# Fitting a minibinder to a DUF2958 domain-containing protein

A surface that mixes hydrophobic side chains, charges and exposed backbone poses a chemical problem: a binder must displace water while compensating the polar groups it buries. A DUF2958 domain-containing protein presented such a site to a 64-residue minibinder. All structures and outcomes here were computed, so experiments might show different effects on binding.

Target sequence: MTLFFEDEYDQLLENGRNFNEASDDKPVVKLFMTNTNCCWLISEINPEYPEIAFGLCDLGMGFPELGFVDLNELRQARGFFRVLCRDENFEGAYPISVYAEAARNAQRIVTDEASLKEAAIKLKIS

Starting binder: SLPLTARLEPTLEGGRMRIRVTFIDENGNRVSYTLDFDPDQEPEEVASALEDARARAEEVLAAQ

Folding the sequences together gives this model.
């Protein structure tokens, strides 16, 4: 059982077709946990082990990081007032590496166009 | 500030209760979340999650 709707799940699986060979896909889903500062942007799910995802993880400690996410552990982190939620207003517009750069600059996941454009430019600079 | 209008759309899928909540401000701007509850979630847990979602929506809409 996943939080994702069927079309999101299918896109996550397609993005993860070569899961161990990281690709720079746009994030598909933004998740958060109520009553916390935790947030995730998920771009891929491993089709061989669908409980394992890849994305940008922000635990509210100022150190957002790309990495693997165990969706079972995410569900087990639920508590009396902590409910996992999908942010339906989110639409991935940039590769996840851009979101990671923007988050590093802001010390938290951000999705506003100005932050993402600045991060995209910084990554291309050279 | 002004209370947001909330519309709740519950669904039962795979033994889970999911609630899509849409918050609407006075200008018709909308923010939507899908909350994923366990089958045995207590009413107080549901209320707390919805209040947190409302607070998040208020911040998003205030920034517009």
């Amino acid at each position: 059982m996943t939080l994702f709707f069927e079309d999101e799940y299918d896109q996550l699986l397609e993005n993860g077709r070569n899961f161990n060979e990281a690709s720079d896909d746009k994030p598909v889903v933004k998740l958060f946990m109520t009553n916390t500062n935790c947030c995730w942007l998920i771009s891929e799910i491993n089709p061989e082990y669908p409980e394992i995802a890849f994305g940008l993880c922000d635990l509210g400690m100022g150190f957002p990081e790309l990495g693997f996410v165990d969706l079972n552990e995410l569900r087990q982190a639920r508590g009396f007032f902590r409910v996992l939620c999908r942010d339906e207003n989110f639409e991935g517009a940039y590769p996840i590496s851009v979101y990671a750069e923007a988050a590093r600059n802001a010390q938290r996941i951000v999705t506003d166009e100005a932050s993402l454009k600045e991060a995209a430019i910084k990554l291309k600079i050279s | 500030s002004l209370p947001l209008t909330a519309r709740l759309e519950p669904t039962l899928e795979g033994g889970r209760m999911r609630i899509r909540v849409t918050f609407i401000d006075e200008n018709g701007n909308r923010v939507s979340y899908t909350l994923d509850f366990d089958p045995d979630q207590e009413p107080e847990e549901v209320a707390s999650a919805l209040e947190d979602a409302r607070a998040r929506a208020e911040e998003v809409l205030a920034a517009q």

The starting binder had no reliable predicted placement on the target. Each variant was compared with the parent sequence, meaning the best design up to that point. Mutated positions always refer to the binder.

## The binder's strands and helix

The first variant combined L to P at position 8, in the first strand, with D to L at position 36, in the third. Neither original residue had assignable contacts. The pair was predicted to be harmless but no help, and was dropped. The binder's placement remained uncertain.

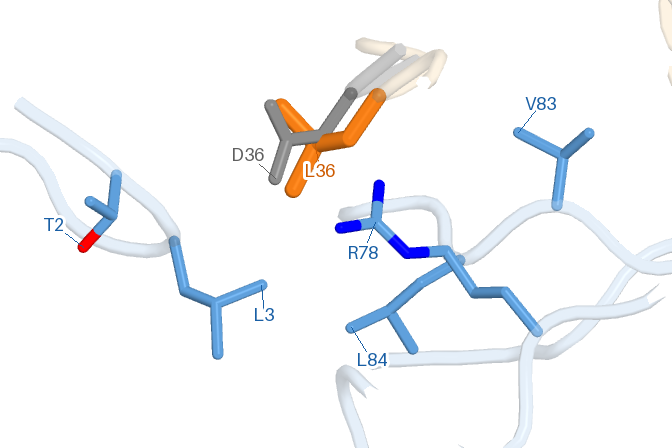
D to L at position 36 near target T2, L3, R78, V83 and L84, with the old side chain gray, the new one orange and target residues blue. The close-ups each come from a single predicted structure, whose polar contacts are dashed; some don't hold up in repeat predictions, and the text doesn't count them.

D to L at position 36 was next paired with S to T at position 32, another third-strand site without known partners. The prediction came out about level, again without a settled placement, and the parent sequence stayed.

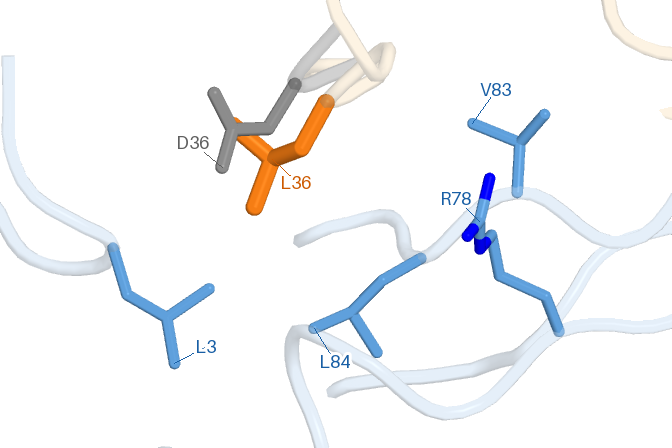
D to L at position 36, with target L3, R78, V83 and L84.

Two arginines with no established contacts were then replaced: R to F at position 16, in the second strand, and R to M at position 56, in the helix. This variant came out behind in the prediction. There was no dependable interface to explain why.

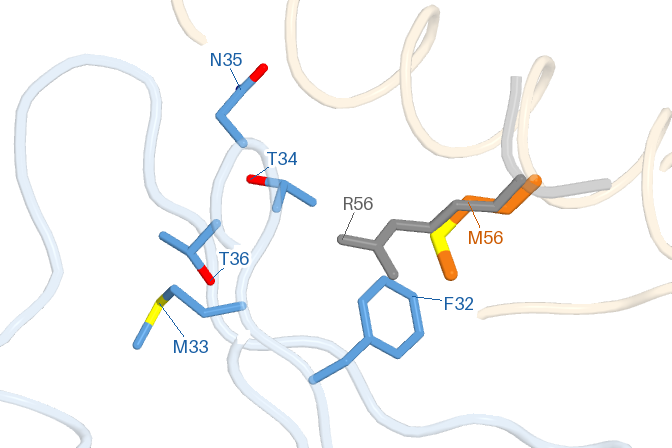
R to M at position 56, beside target F32 through T36.

## The third strand and the adjoining loop

D to L at position 36 was combined with D to L at position 38, in the following loop. Neither aspartate had defined partners. The mutations were predicted to be helpful, and both entered the parent sequence.

The binder now had a clear placement. Its L36 lay against target L3 and L84 and formed a backbone hydrogen bond with the latter, while its L38 rested on target Q76 and R78. Leucines probably cost less to bury than carboxylates, and even glutamine and arginine offer nonpolar stems for packing. L36 had not sufficed in earlier pairings, which suggested a role for L38, alone or in combination.

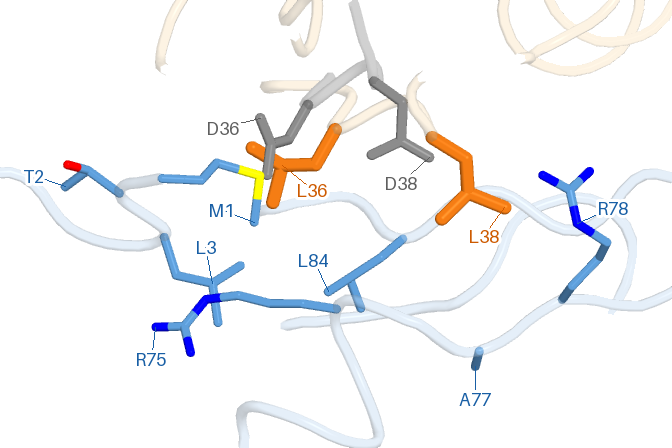
D to L at positions 36 and 38, with target M1, T2, L3, R75, A77, R78 and L84.

The next variant carried S to L at position 32 and L to R at position 36. Binder S32 had made backbone-mediated hydrogen bonds with target E88 and N89, and binder L36 had covered target L3 and L84. It came out far behind in the prediction and lost its defined placement. A charge between two target leucines was a plausible cause, although position 32 could have contributed.

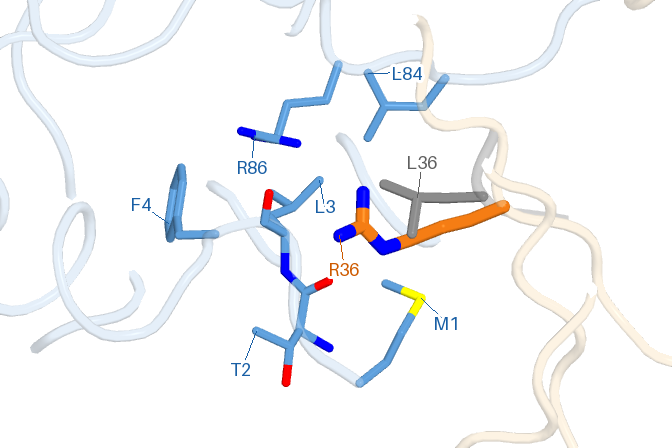
L to R at position 36, overlaid on the parent's pose near target M1, L3, F4, L84 and R86.

L to F at position 35 and L to F at position 38 enlarged side chains that had touched target C85 and target Q76 and R78, respectively. Predicted to be harmless, with no clear gain, they were not kept. Binder F35 additionally reached target T34 and V83, and binder F38 retained the same partners, but binder R56 lost a hydrogen bond to target M33. Gains and losses may have cancelled.

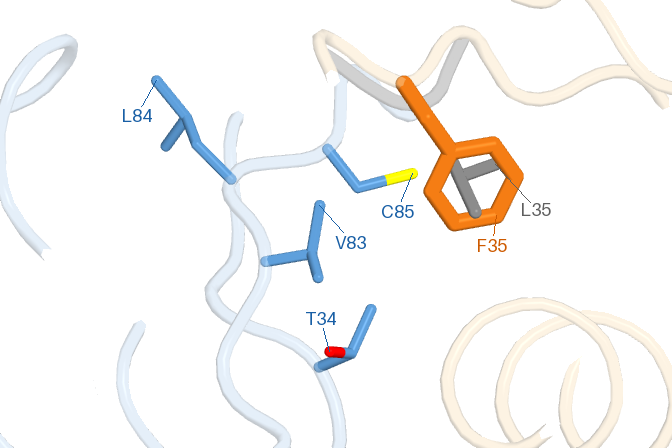
L to F at position 35, with target T34, V83, L84 and C85.

L to F at position 35 was also tried with D to S at position 52, in the helix. Binder L35 had met target C85, while binder D52 had touched target T34 and N35, hydrogen bonding to the latter's backbone. This combination was predicted to be harmful, and the binder could no longer be placed reliably. Since F35 had been tolerated before, suspicion fell on the loss of D52.

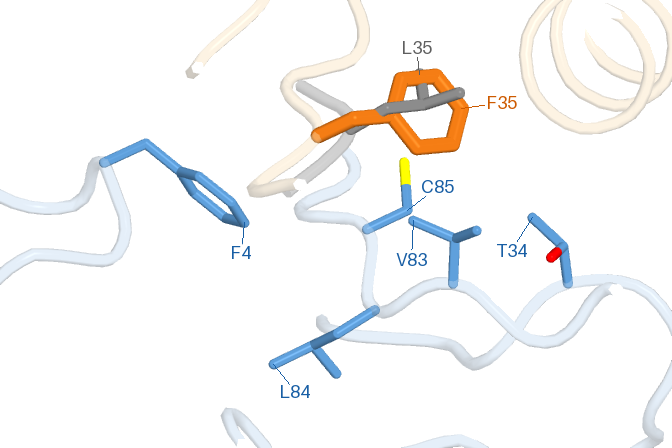
L to F at position 35, among target F4, T34, V83, L84 and C85.

## The rim of the interface and beyond

L to T at position 12 accompanied S to T at position 32. Binder L12, in the first strand, had no consistent target partner, while binder S32 had bonded to target E88 and N89. The variant came out far ahead in the prediction and became the parent sequence.

Contacts at both positions were unchanged and did not explain the gain. Threonine favors strand conformations, so it may have steadied the sheet. Neither mutation was isolated, and T32 had brought no gain in an earlier pairing.

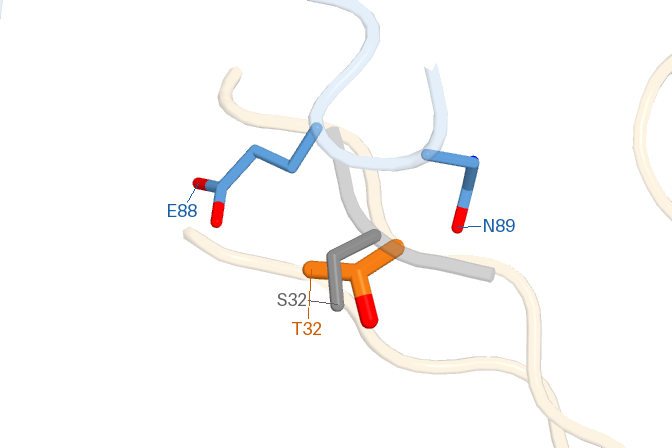
S to T at position 32, beside target E88 and N89.

R to E at position 7, in the first strand, and V to A at position 60, in the helix, altered residues without lasting target contacts. Together they were predicted to be helpful and were carried forward. The new residues did not engage the target either, leaving effects on overall charge or folding as conjectures.

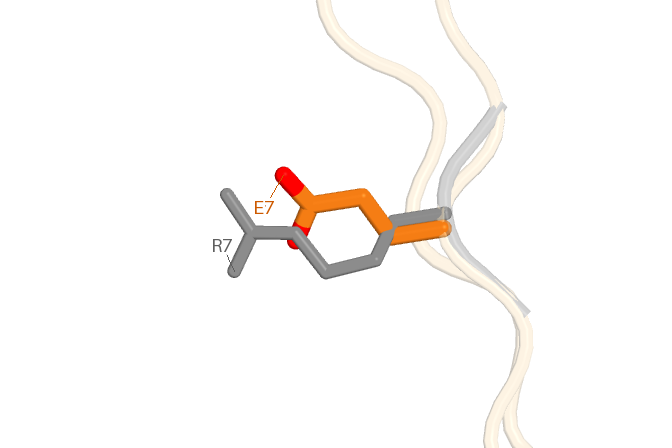
R to E at position 7, with no target residue near enough to draw.

## Side chains along the paired strand

Y to H at position 33 and F to E at position 37 replaced two aromatic residues. The tyrosine had leaned on target F32 and D87, and the phenylalanine on target V83. The prediction put this variant far behind.

Binder H33 kept the same neighbors, and binder E37 formed a salt bridge with target R75 in place of the hydrophobic contact. Among other shifts, binder R16 lost its hydrogen bond to the backbone of target R75. The new charge pair apparently could not repay the lost nonpolar packing.

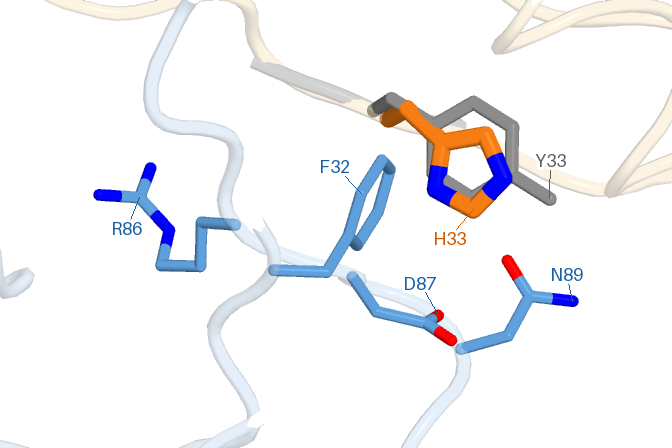
Y to H at position 33, with target F32, R86, D87 and N89.

Another variant joined Y to N at position 33 with T to Y at position 34. Binder Y33 had contacted target F32 and D87, while binder T34 had paired with the backbone of target R86 and hydrogen bonded to target E88. These mutations were predicted to be very harmful. No reliable placement survived, perhaps because removing one ring and adding another next door disrupted the strand's fit.

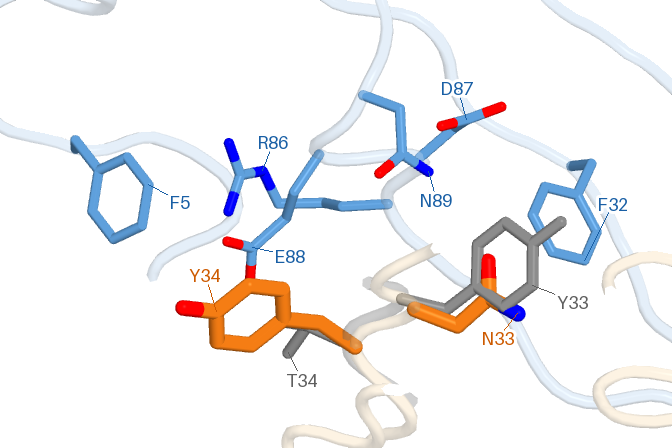
Y to N at position 33 and T to Y at position 34, overlaid on the parent's pose near target F5, F32 and R86 through N89.

## The helix face and its flanking contacts

R to L at position 30 came with R to L at position 56. Binder R30 had only grazed target N89, whereas binder R56 had lain against target F32 and hydrogen bonded to the backbones of target M33 and T36. The variant came out far behind in the prediction, with its placement uncertain. Leucine's side chain cannot donate hydrogen bonds, making position 56 the likelier cause.

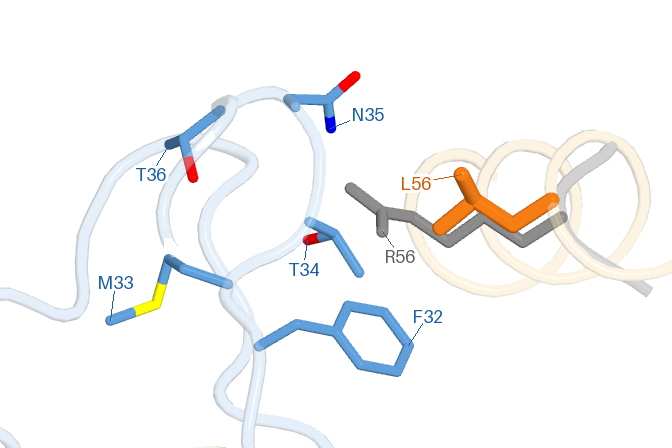
R to L at position 56, beside target F32 through T36.

A to G at position 49 was paired with R to W at position 56. The alanine had nestled against target T34 and V83, and the arginine had engaged target F32, M33 and T36. The pair was predicted to be harmful.

Binder W56 reached target F32, N37 and C39 but lacked arginine's hydrogen bonds, while binder G49 made only glancing contacts. The lost bonds, looser packing or glycine's tendency to destabilize helices could each have mattered.

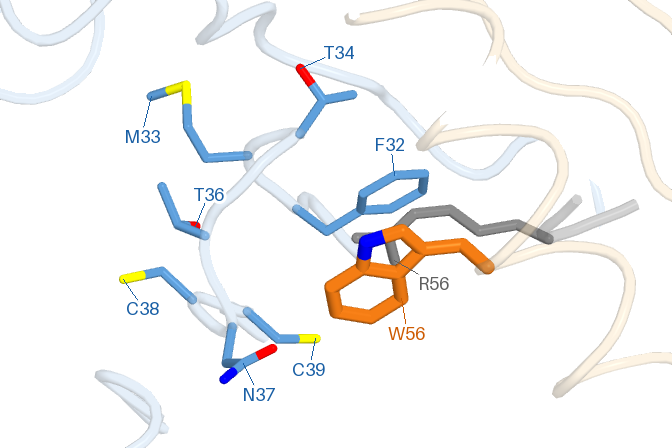
R to W at position 56, with target F32, M33, T34 and T36 through C39.

E to D at position 44 and D to Y at position 52 also changed the helix. Binder E44 had rested on target F81, and binder D52 on target T34 and N35. This variant fell behind in the prediction.

The shorter D44 scarcely reached target F81. Binder Y52 added contact with target F32 and bonded to the backbone of target T36 rather than N35, but binder S48, A49 and R56 each lost an interaction. The bulky ring may have displaced its neighbors.

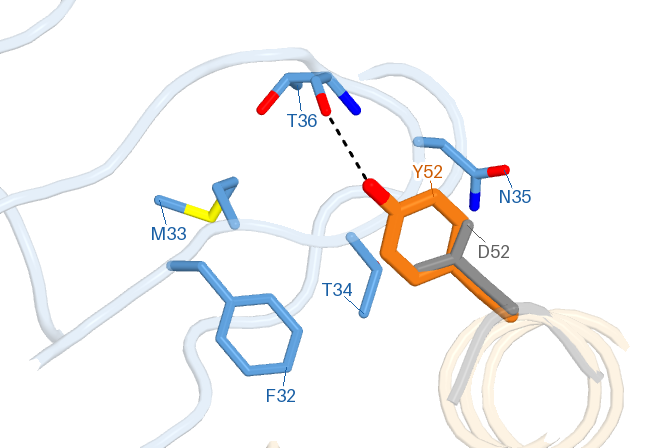
D to Y at position 52, beside target F32 through T36.

L to E at position 38 was tested with A to G at position 49. The leucine had covered target Q76 and R78, and the alanine target T34 and V83. The mutations were predicted to be harmful. Binder E38 retained only target R78, without a salt bridge, and binder G49 just brushed target T34. Reduced packing at either site was a likely explanation.

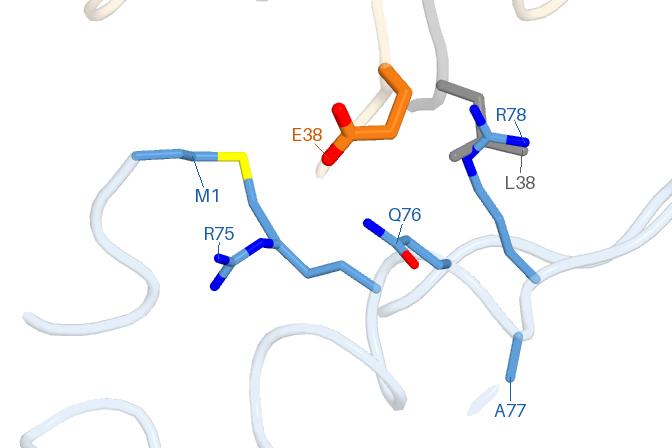
L to E at position 38, with target M1 and R75 through R78.

T to Y at position 32 and A to S at position 49 altered residues that had met target E88 and N89, and target T34 and V83, respectively. The variant came out behind in the prediction.

Binder Y32 preserved the backbone bonds and binder S49 added a hydrogen bond to target T34, although binder V31 lost touch with target N89. These contacts did not clearly explain the result; burying a hydroxyl or losing threonine's strand preference may have carried a cost.

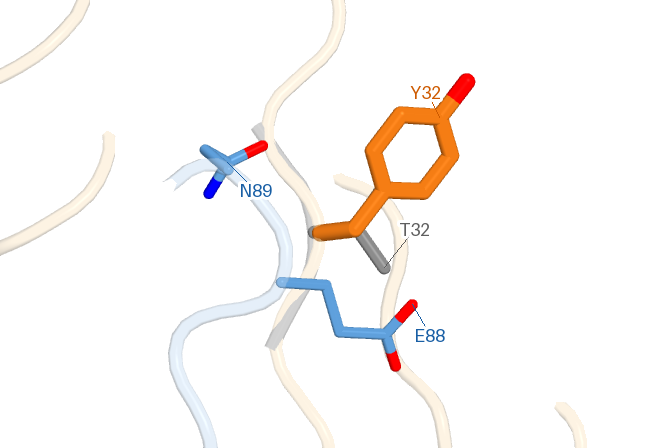
T to Y at position 32, beside target E88 and N89.

## The whole interface

The best design came out far ahead of the start in the prediction, with a confidently modelled interface. It carried R to E at position 7, L to T at position 12, S to T at position 32, D to L at positions 36 and 38, and V to A at position 60.

Final binder: SLPLTAELEPTTEGGRMRIRVTFIDENGNRVTYTLLFLPDQEPEEVASALEDARARAEEALAAQ

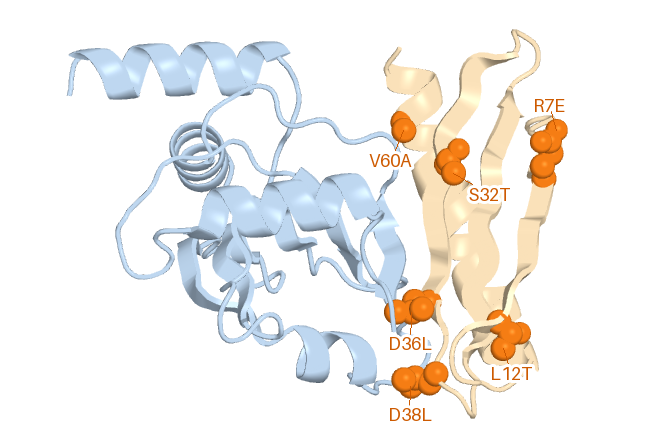
The final complex, with the target pale blue, the binder pale orange and side chains that differ from the start as orange spheres.

The predictions favored a binder strand whose backbone at positions 32, 34 and 36 paired with target E88, R86 and L84. The preferred side chains were threonine at 32 and 34, aromatics at 33 and 37, and leucine at 35, 36 and 38, with phenylalanine tolerated at 35 and 38 together. On the helix, they favored E44 against target F81, a small A49 against target T34 and V83, and D52 and R56 bonding to the target backbone. Binder E7, T12 and A60 belonged to helpful pairs despite lying outside the interface.

Because mutations came in pairs, individual preferences remained inferences. The predictions generally disfavored charges at binder positions 36 to 38, glycine or serine at 49, and replacement of Y33, D52 or R56, even when the substitute made new contacts.